Substitutions in a minibinder against PduO

The target was the PduO protein, with this sequence: MALVTKDLSLDQAQSAIAAAIGKATELGCLSDIALVDAGANLKAFVRMDGALLGSIDVALKKARTARLFNLPSGTIGELSRPEGPLYGIEHSNGGLVSFGGGIPIADGDTVIGAIGVSGDSVENDQAIAQAGAEAIQRPPPR

The binder started from this sequence: RKSLDDPDAADPIFERQRDDQRRNYGGDAETYIRFTDAIQAAYRTDPAIRALLNRVFTTLPPYRAFMERNGFD

This is the structural model for those sequences.
């Protein structure tokens, strides 16, 4: 019997991107914003005009890190400190990014993808990613 | 009622993570399961790791929803 997986839709990814751009604009940030699907594959991406080129890959890897481990990328960073249980994990999976800005996205209690944001402070990246994730996880009123 | 003050109460959260890894990951699910094993062992023995992960479990929607369904306060 084939396994069934719940997956991020394009409409959901577009809603998350719109919300993330709105939050970045509110904070005065220029961001790279990546959405990965349940398989941790790139689903959608936007680079705001003027956002850092180096943050393109970082945003994608924050999203992948969050989906692969089902934890915020910043939480992976805490677990990967020298005394932590995952020290050195950043060298796995073709390279992980283990600081704030990556968040798993759920439908109920099922992870269906993740968002990654890069281009500003880790605190701002995290807030922008949170706004994107919430757009999916808190559907609009009827 | 279950409480995350007991580190063994989180066992179903970690097993659910292993189930997701077996079901949904491409590549080597066994590698990710070993990472989950290491995280759970640290969760049981290290209060700082337990505090870190309990913040995630009580706030992040997939974990919060799972906990509510499974009778956590």
């Amino acid at each position: 019997m084939a396994l069934v997986t719940k997956d991020l839709s394009l409409d959901q990814a577009q809603s998350a991107i719109a919300a993330a751009i709105g939050k970045a604009t509110e904070l005065g940030c220029l961001s790279d914003i990546a959405l990965v699907d349940a398989g941790a594959n790139l689903k959608a991406f936007v680079r705001m005009d003027g956002a850092l080129l180096g943050s393109i890959d970082v945003a994608l890897k924050k999203a992948r890190t969050a989906r692969l481990f089902n934890l915020p990328s910043g939480t992976i960073g805490e677990l990967s400190r020298p005394e932590g249980p995952l020290y050195g994990i950043e060298h796995s999976n073709g390279g992980l990014v283990s600081f704030g800005g990556g968040i798993p996205i759920a439908d109920g209690d099922t992870v269906i993808g993740a968002i990654g944001v890069s281009g500003d402070s880790v605190e701002n990246d995290q807030a922008i990613a949170q706004a994107g994730a919430e757009a999916i996880q808190r559907p609009p009123p009827r | 009622r279950k409480s995350l003050d007991d580190p063994d109460a989180a066992d179903p959260i970690f097993e659910r993570q292993r189930d997701d890894q077996r079901r949904n990951y491409g590549g080597d699910a066994e590698t990710y399961i070993r990472f989950t094993d290491a995280i759970q062992a640290a969760y049981r023995t290290d209060p700082a790791i337990r505090a870190l992960l309990n913040r995630v479990f009580t706030t992040l929607p997939p974990y919060r929803a799972f906990m509510e369904r499974n009778g956590f306060d």

All structures and binding outcomes here were computed predictions, and none was checked by experiment.

1. The first mutant, A38Y in helix 2, was a poorer predicted binder than the starting design, which served as the reference. A38 had only grazed target P85 and L86, and with tyrosine the binder could not be placed reliably. Perhaps the ring had too little room beside that target loop.

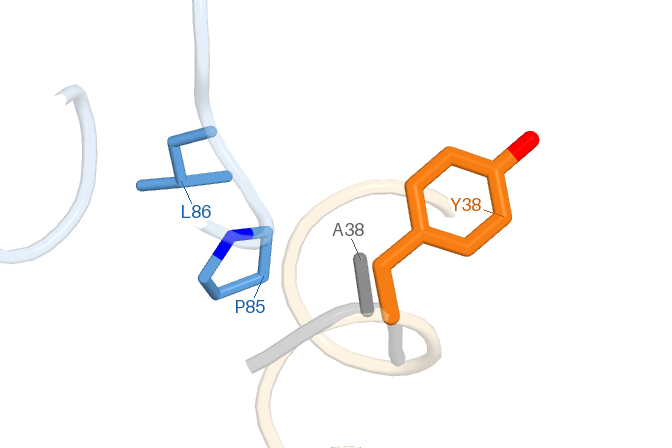
A38Y is shown with the old side chain in gray, the new one in orange and target P85 and L86 in blue. Here and below, any dashes link polar atoms that lie close in one sampled model; the description keeps to bonds found in a majority of the models.

2. D20I+I39L, in helices 1 and 2, was predicted to be deleterious. D20 had formed a salt bridge with target R67 and a hydrogen bond with target N70, while I39 had rested against target L79 and L86. The mutant gave no dependable complex. Isoleucine cannot replace those polar bonds, although this pair alone could not show which substitution was responsible.

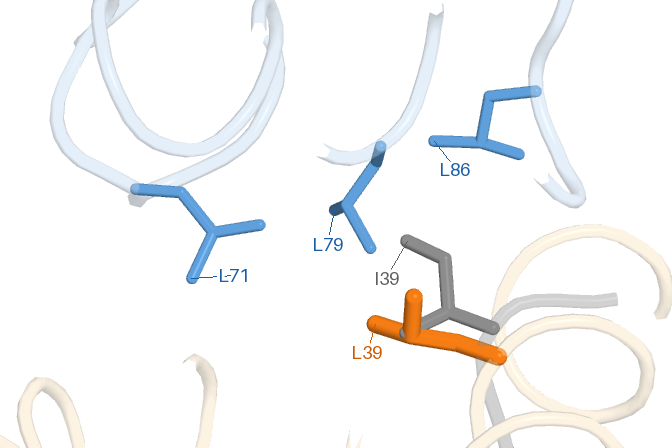
I39L is shown beside target L71, L79 and L86.

3. In helix 4, R69Y was predicted to be damaging. R69 had lain against target D109 and formed a salt bridge with it, whereas the mutant's binding mode was uncertain. Losing the positive charge next to this acidic loop residue was a plausible cause.

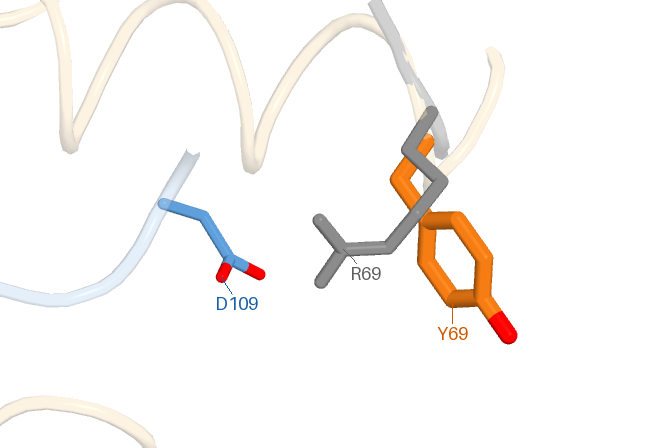
R69Y is shown next to target D109.

4. I39A+L52F, in helices 2 and 3, made a poorer predicted binder. I39 had covered target L79 and L86, and L52 had met T75, E78 and L79 on a target helix. No convincing arrangement emerged for the mutant. Shrinking one side chain while enlarging the other may have spoiled their shared fit around target L79.

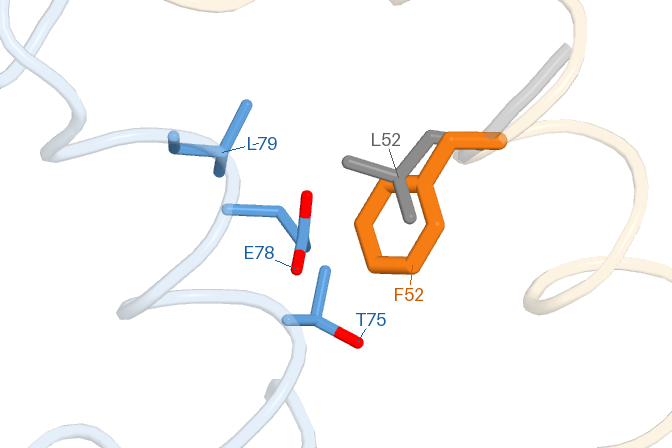
L52F, overlaid on the earlier design's pose, is shown with target T75, E78 and L79.

5. Y25F+P62F gave a far better predicted binder and became the reference. In helix 1, Y25 had touched target L68 and hydrogen-bonded to its backbone; F25 gave up that bond and settled against target G39, R67 and L68. In helix 4, F62 kept proline's contacts with target A106, D109 and V111 and also reached N70 and P104. Broader packing probably outweighed losses elsewhere, including that of binder P61 against target Q137, but neither substitution could be credited from this mutant alone.

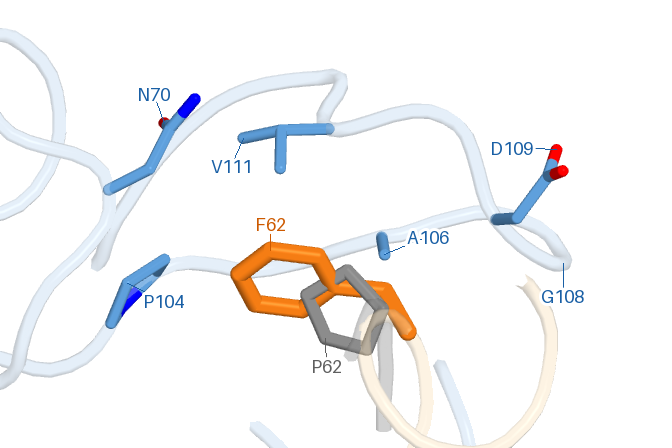
P62F is shown among target N70, P104, A106, G108, D109 and V111.

6. L52H, in helix 3, was predicted to be strongly deleterious. Leucine had lain along target T75, E78 and L79, and histidine left the binder without a trustworthy placement. A rigid, polar ring presumably matched the nonpolar parts of those side chains badly.

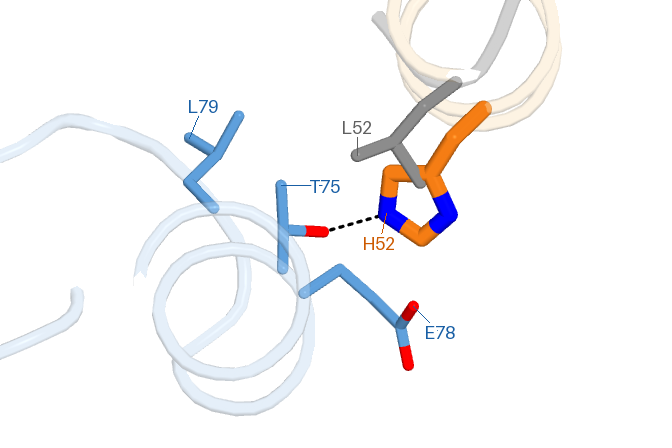
L52H is shown against target T75, E78 and L79.

7. Restoring tyrosine in helix 1 with F25Y produced a far poorer predicted binder. F25 had fitted against target G39, R67 and L68, but the mutant could not be positioned with confidence, even with F62 present. This isolated the importance of phenylalanine at binder position 25, where a hydroxyl may have been costly to bury.

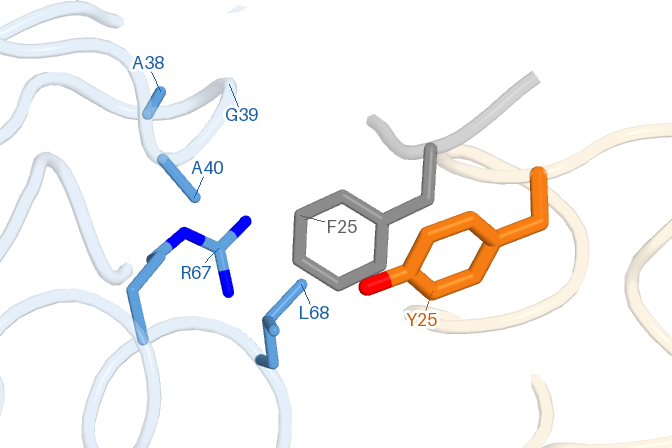
F25Y is shown with target A38, G39, A40, R67 and L68.

8. F35A, in helix 2, was predicted to be beneficial and was carried forward. F35 had contacted target F69, L86 and I89; alanine kept only F69, against which binder Y32 now packed again. The contacts did not readily explain the gain, though removing the ring may have eased crowding.

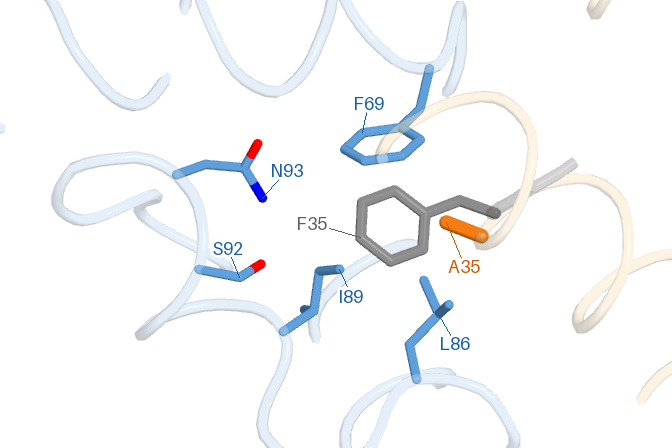
F35A is shown near target F69, L86, I89, S92 and N93.

9. R23E+L52N, in helices 1 and 3, was a poorer predicted binder than the new reference. R23 had hydrogen-bonded to the backbone of target V4, whereas E23 only brushed target L3. N52 exchanged leucine's packing along target T75, E78 and L79 for a hydrogen bond to E78, and binder V56 lost target T75. Lost nonpolar contact may have mattered, but either substitution could have contributed.

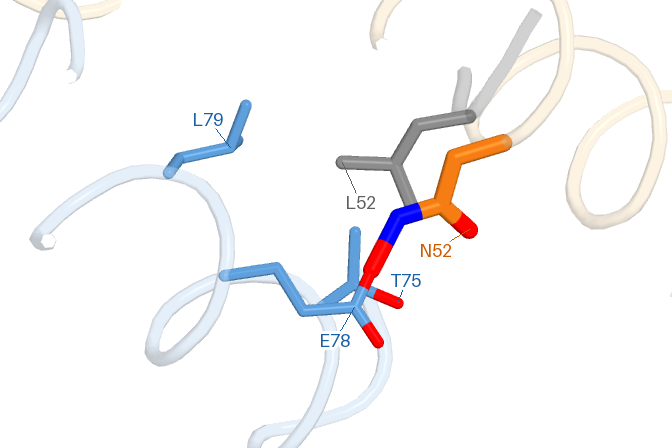
L52N is shown beside target T75, E78 and L79.

10. Q21W, in helix 1, was predicted to be severely damaging. Glutamine's hydrogen bond to the backbone of target L68 gave way to tryptophan packing against target L68, F69 and N70. Meanwhile, binder F25 lost target G39 and binder L53 lost target L71, suggesting that the bulky ring disturbed the surrounding fit.

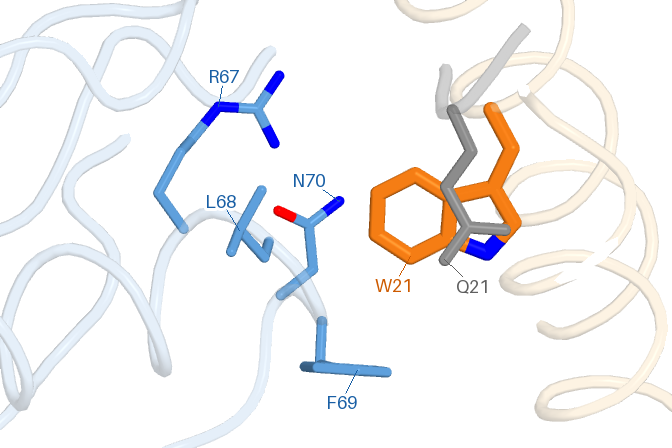
Q21W is shown with target R67, L68, F69 and N70.

11. With I39Y in helix 2, the design became a much poorer predicted binder. Tyrosine kept isoleucine's contacts with target L79 and L86 and added L71 and P85, but binder F25 lost target G39. A large, polar-tipped ring may have overfilled this leucine-rich patch, despite touching more of it.

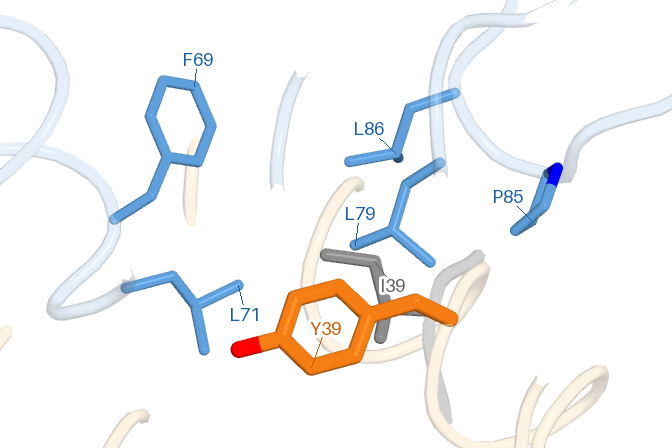
I39Y is shown among target F69, L71, L79, P85 and L86.

12. Q17H+L52I, in helices 1 and 3, was predicted to be highly deleterious. Q17 had hydrogen-bonded to target N70 and the L68 backbone while touching F69 and N70; histidine merely rested on N70. I52 kept target E78 but lost T75 and L79, and binder F25 lost target G39. Both the missing bonds and isoleucine's different branching could have contributed.

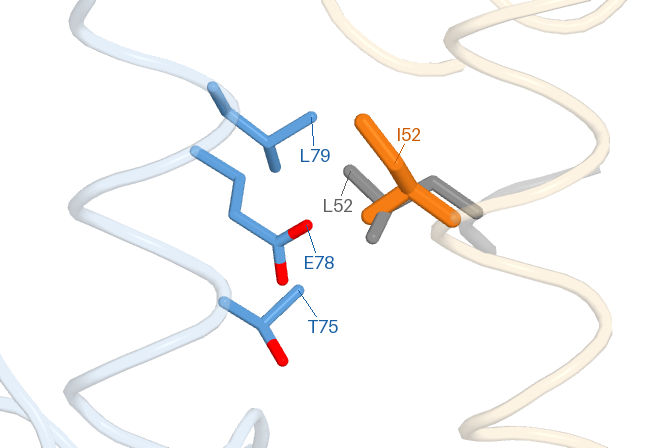
L52I is shown against target T75, E78 and L79.

13. Y32L, in helix 2, was predicted to be advantageous, and this mutant became the reference. Leucine retained the packing against target L68 and F69 but dropped tyrosine's hydrogen bonds to target R64 and N93. Binder Q17 gained a bond to the target F69 backbone, and binder F25 reached target A40. The smaller side chain may have let helix 1 sit more snugly.

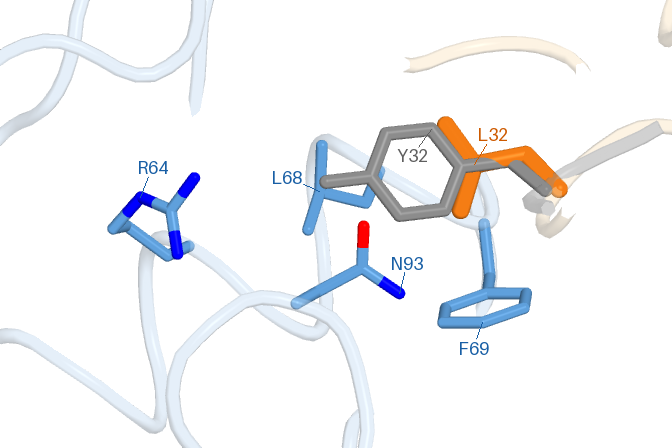
Y32L is shown with target R64, L68, F69 and N93.

14. The charge reversal R16E, in helix 1, was predicted to be neutral and was not retained. R16 had held target D109 through packing, a salt bridge and a backbone hydrogen bond. Glutamate made no persistent contact, while binder A65 gained target G108. The arginine seemed dispensable, possibly because binder R69 also paired with target D109.

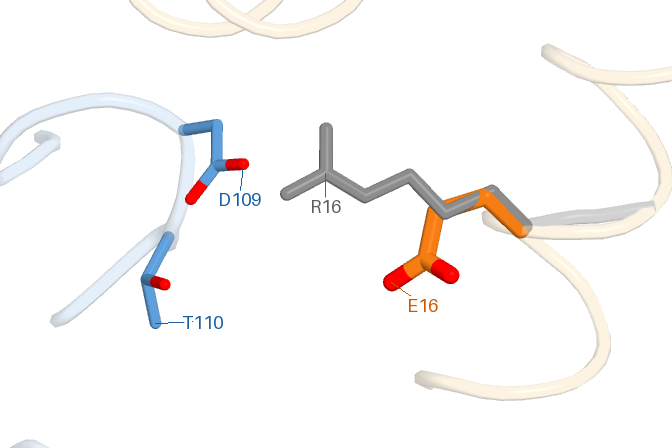
R16E is shown near target D109 and T110.

15. Q17Y+L32N, in helices 1 and 2, yielded a far poorer predicted binder. Y17 lost glutamine's hydrogen bonds to target N70 and the F69 backbone, instead leaning on those residues and bonding to the target L68 backbone. N32 kept target F69 and bonded to N93 but lost leucine's contact with L68. The new bonds apparently failed to compensate, though the two effects were not separated.

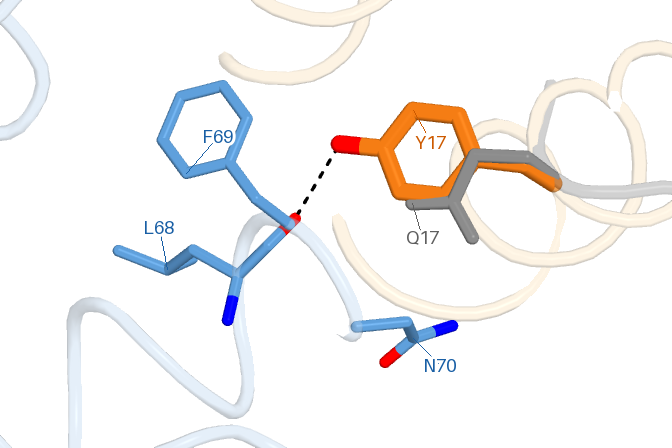
Q17Y is shown beside target L68, F69 and N70.

16. On its own, I39L in helix 2 was predicted to be tolerated, with about the same result as the reference, which stayed in place. Leucine preserved the contacts with target L79 and L86 and added P85, although binder Q21 lost its bond to the target L68 backbone. This pointed to D20I as the likelier problem in the second mutant, albeit in a different background.

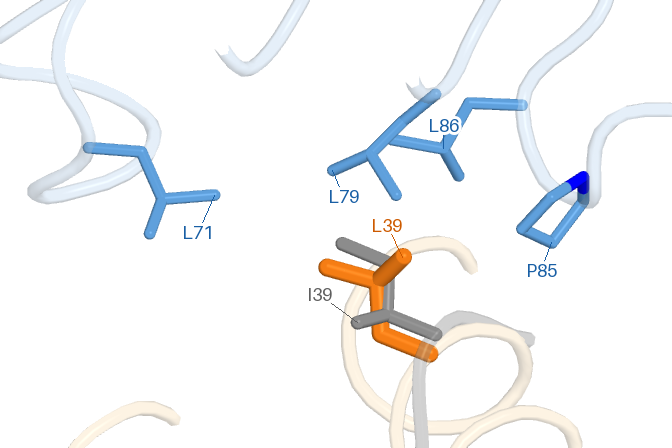
I39L is shown with target L71, L79, P85 and L86.

17. At the same position, I39A was a poorer predicted binder. Alanine no longer held on to target L79 and L86, and binder Q21 again lost its backbone bond. Taken with the leucine and tyrosine mutants, this suggested that the patch suited a medium-sized aliphatic side chain.

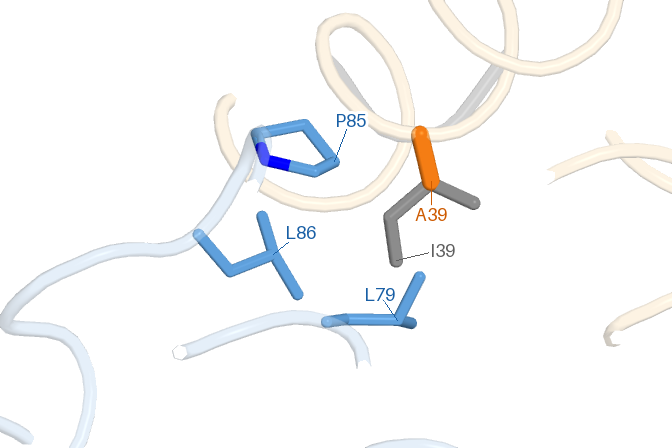
I39A is shown near target L79, P85 and L86.

18. Q17F, in helix 1, was predicted to be very damaging. The ring lay against target N70 and L71 but could not reproduce glutamine's hydrogen bonds to N70 and the F69 backbone. Binder Q21, F62 and A65 also lost contacts with target L68, N70 and D109, respectively. Consistent with the histidine and tyrosine mutants, the site appeared to need a slender amide.

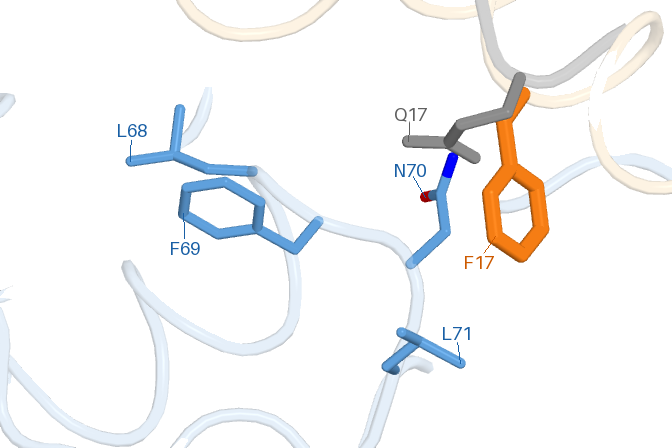
Q17F is shown with target L68, F69, N70 and L71.

The best design overall was the thirteenth mutant, carrying Y25F+Y32L+F35A+P62F. It was a far better predicted binder than the start, with a confidently modelled interface.

Its sequence was: RKSLDDPDAADPIFERQRDDQRRNFGGDAETLIRATDAIQAAYRTDPAIRALLNRVFTTLPFYRAFMERNGFD

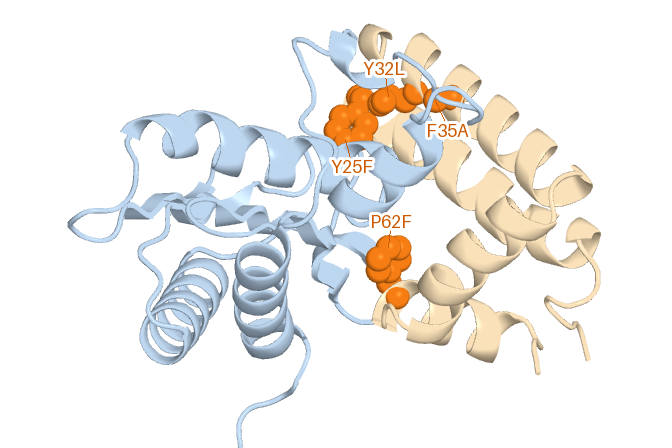
The whole final complex is shown with the target in pale blue, the binder in pale orange and the side chains that differ from the start as orange spheres.

Along target residues R67 to N70, the predictions favored well-placed polar groups next to nonpolar packing. On the binder, that meant glutamines at 17 and 21 to bond with the target backbone, probably aspartate at 20 for target R67 and N70, phenylalanine at 25, leucine at 32 and a small alanine at 35. Around target L79, they favored isoleucine or leucine at binder position 39 and leucine at 52, although only histidine was tested alone at 52. Near target D109, they favored arginine at binder position 69, while 16 tolerated a reversed charge. Binder F62 packed broadly there, but its own contribution was never isolated.

The predictions argued against rings at binder positions 17 and 21, tyrosine at 25, 38, 39 or 69, alanine at 39 and polar replacements at 52. Extra contacts were no guarantee of better predicted binding: larger side chains sometimes touched more of the target while their neighbors lost contact, and the smaller ones at 32 and 35 gave up interactions yet improved the prediction.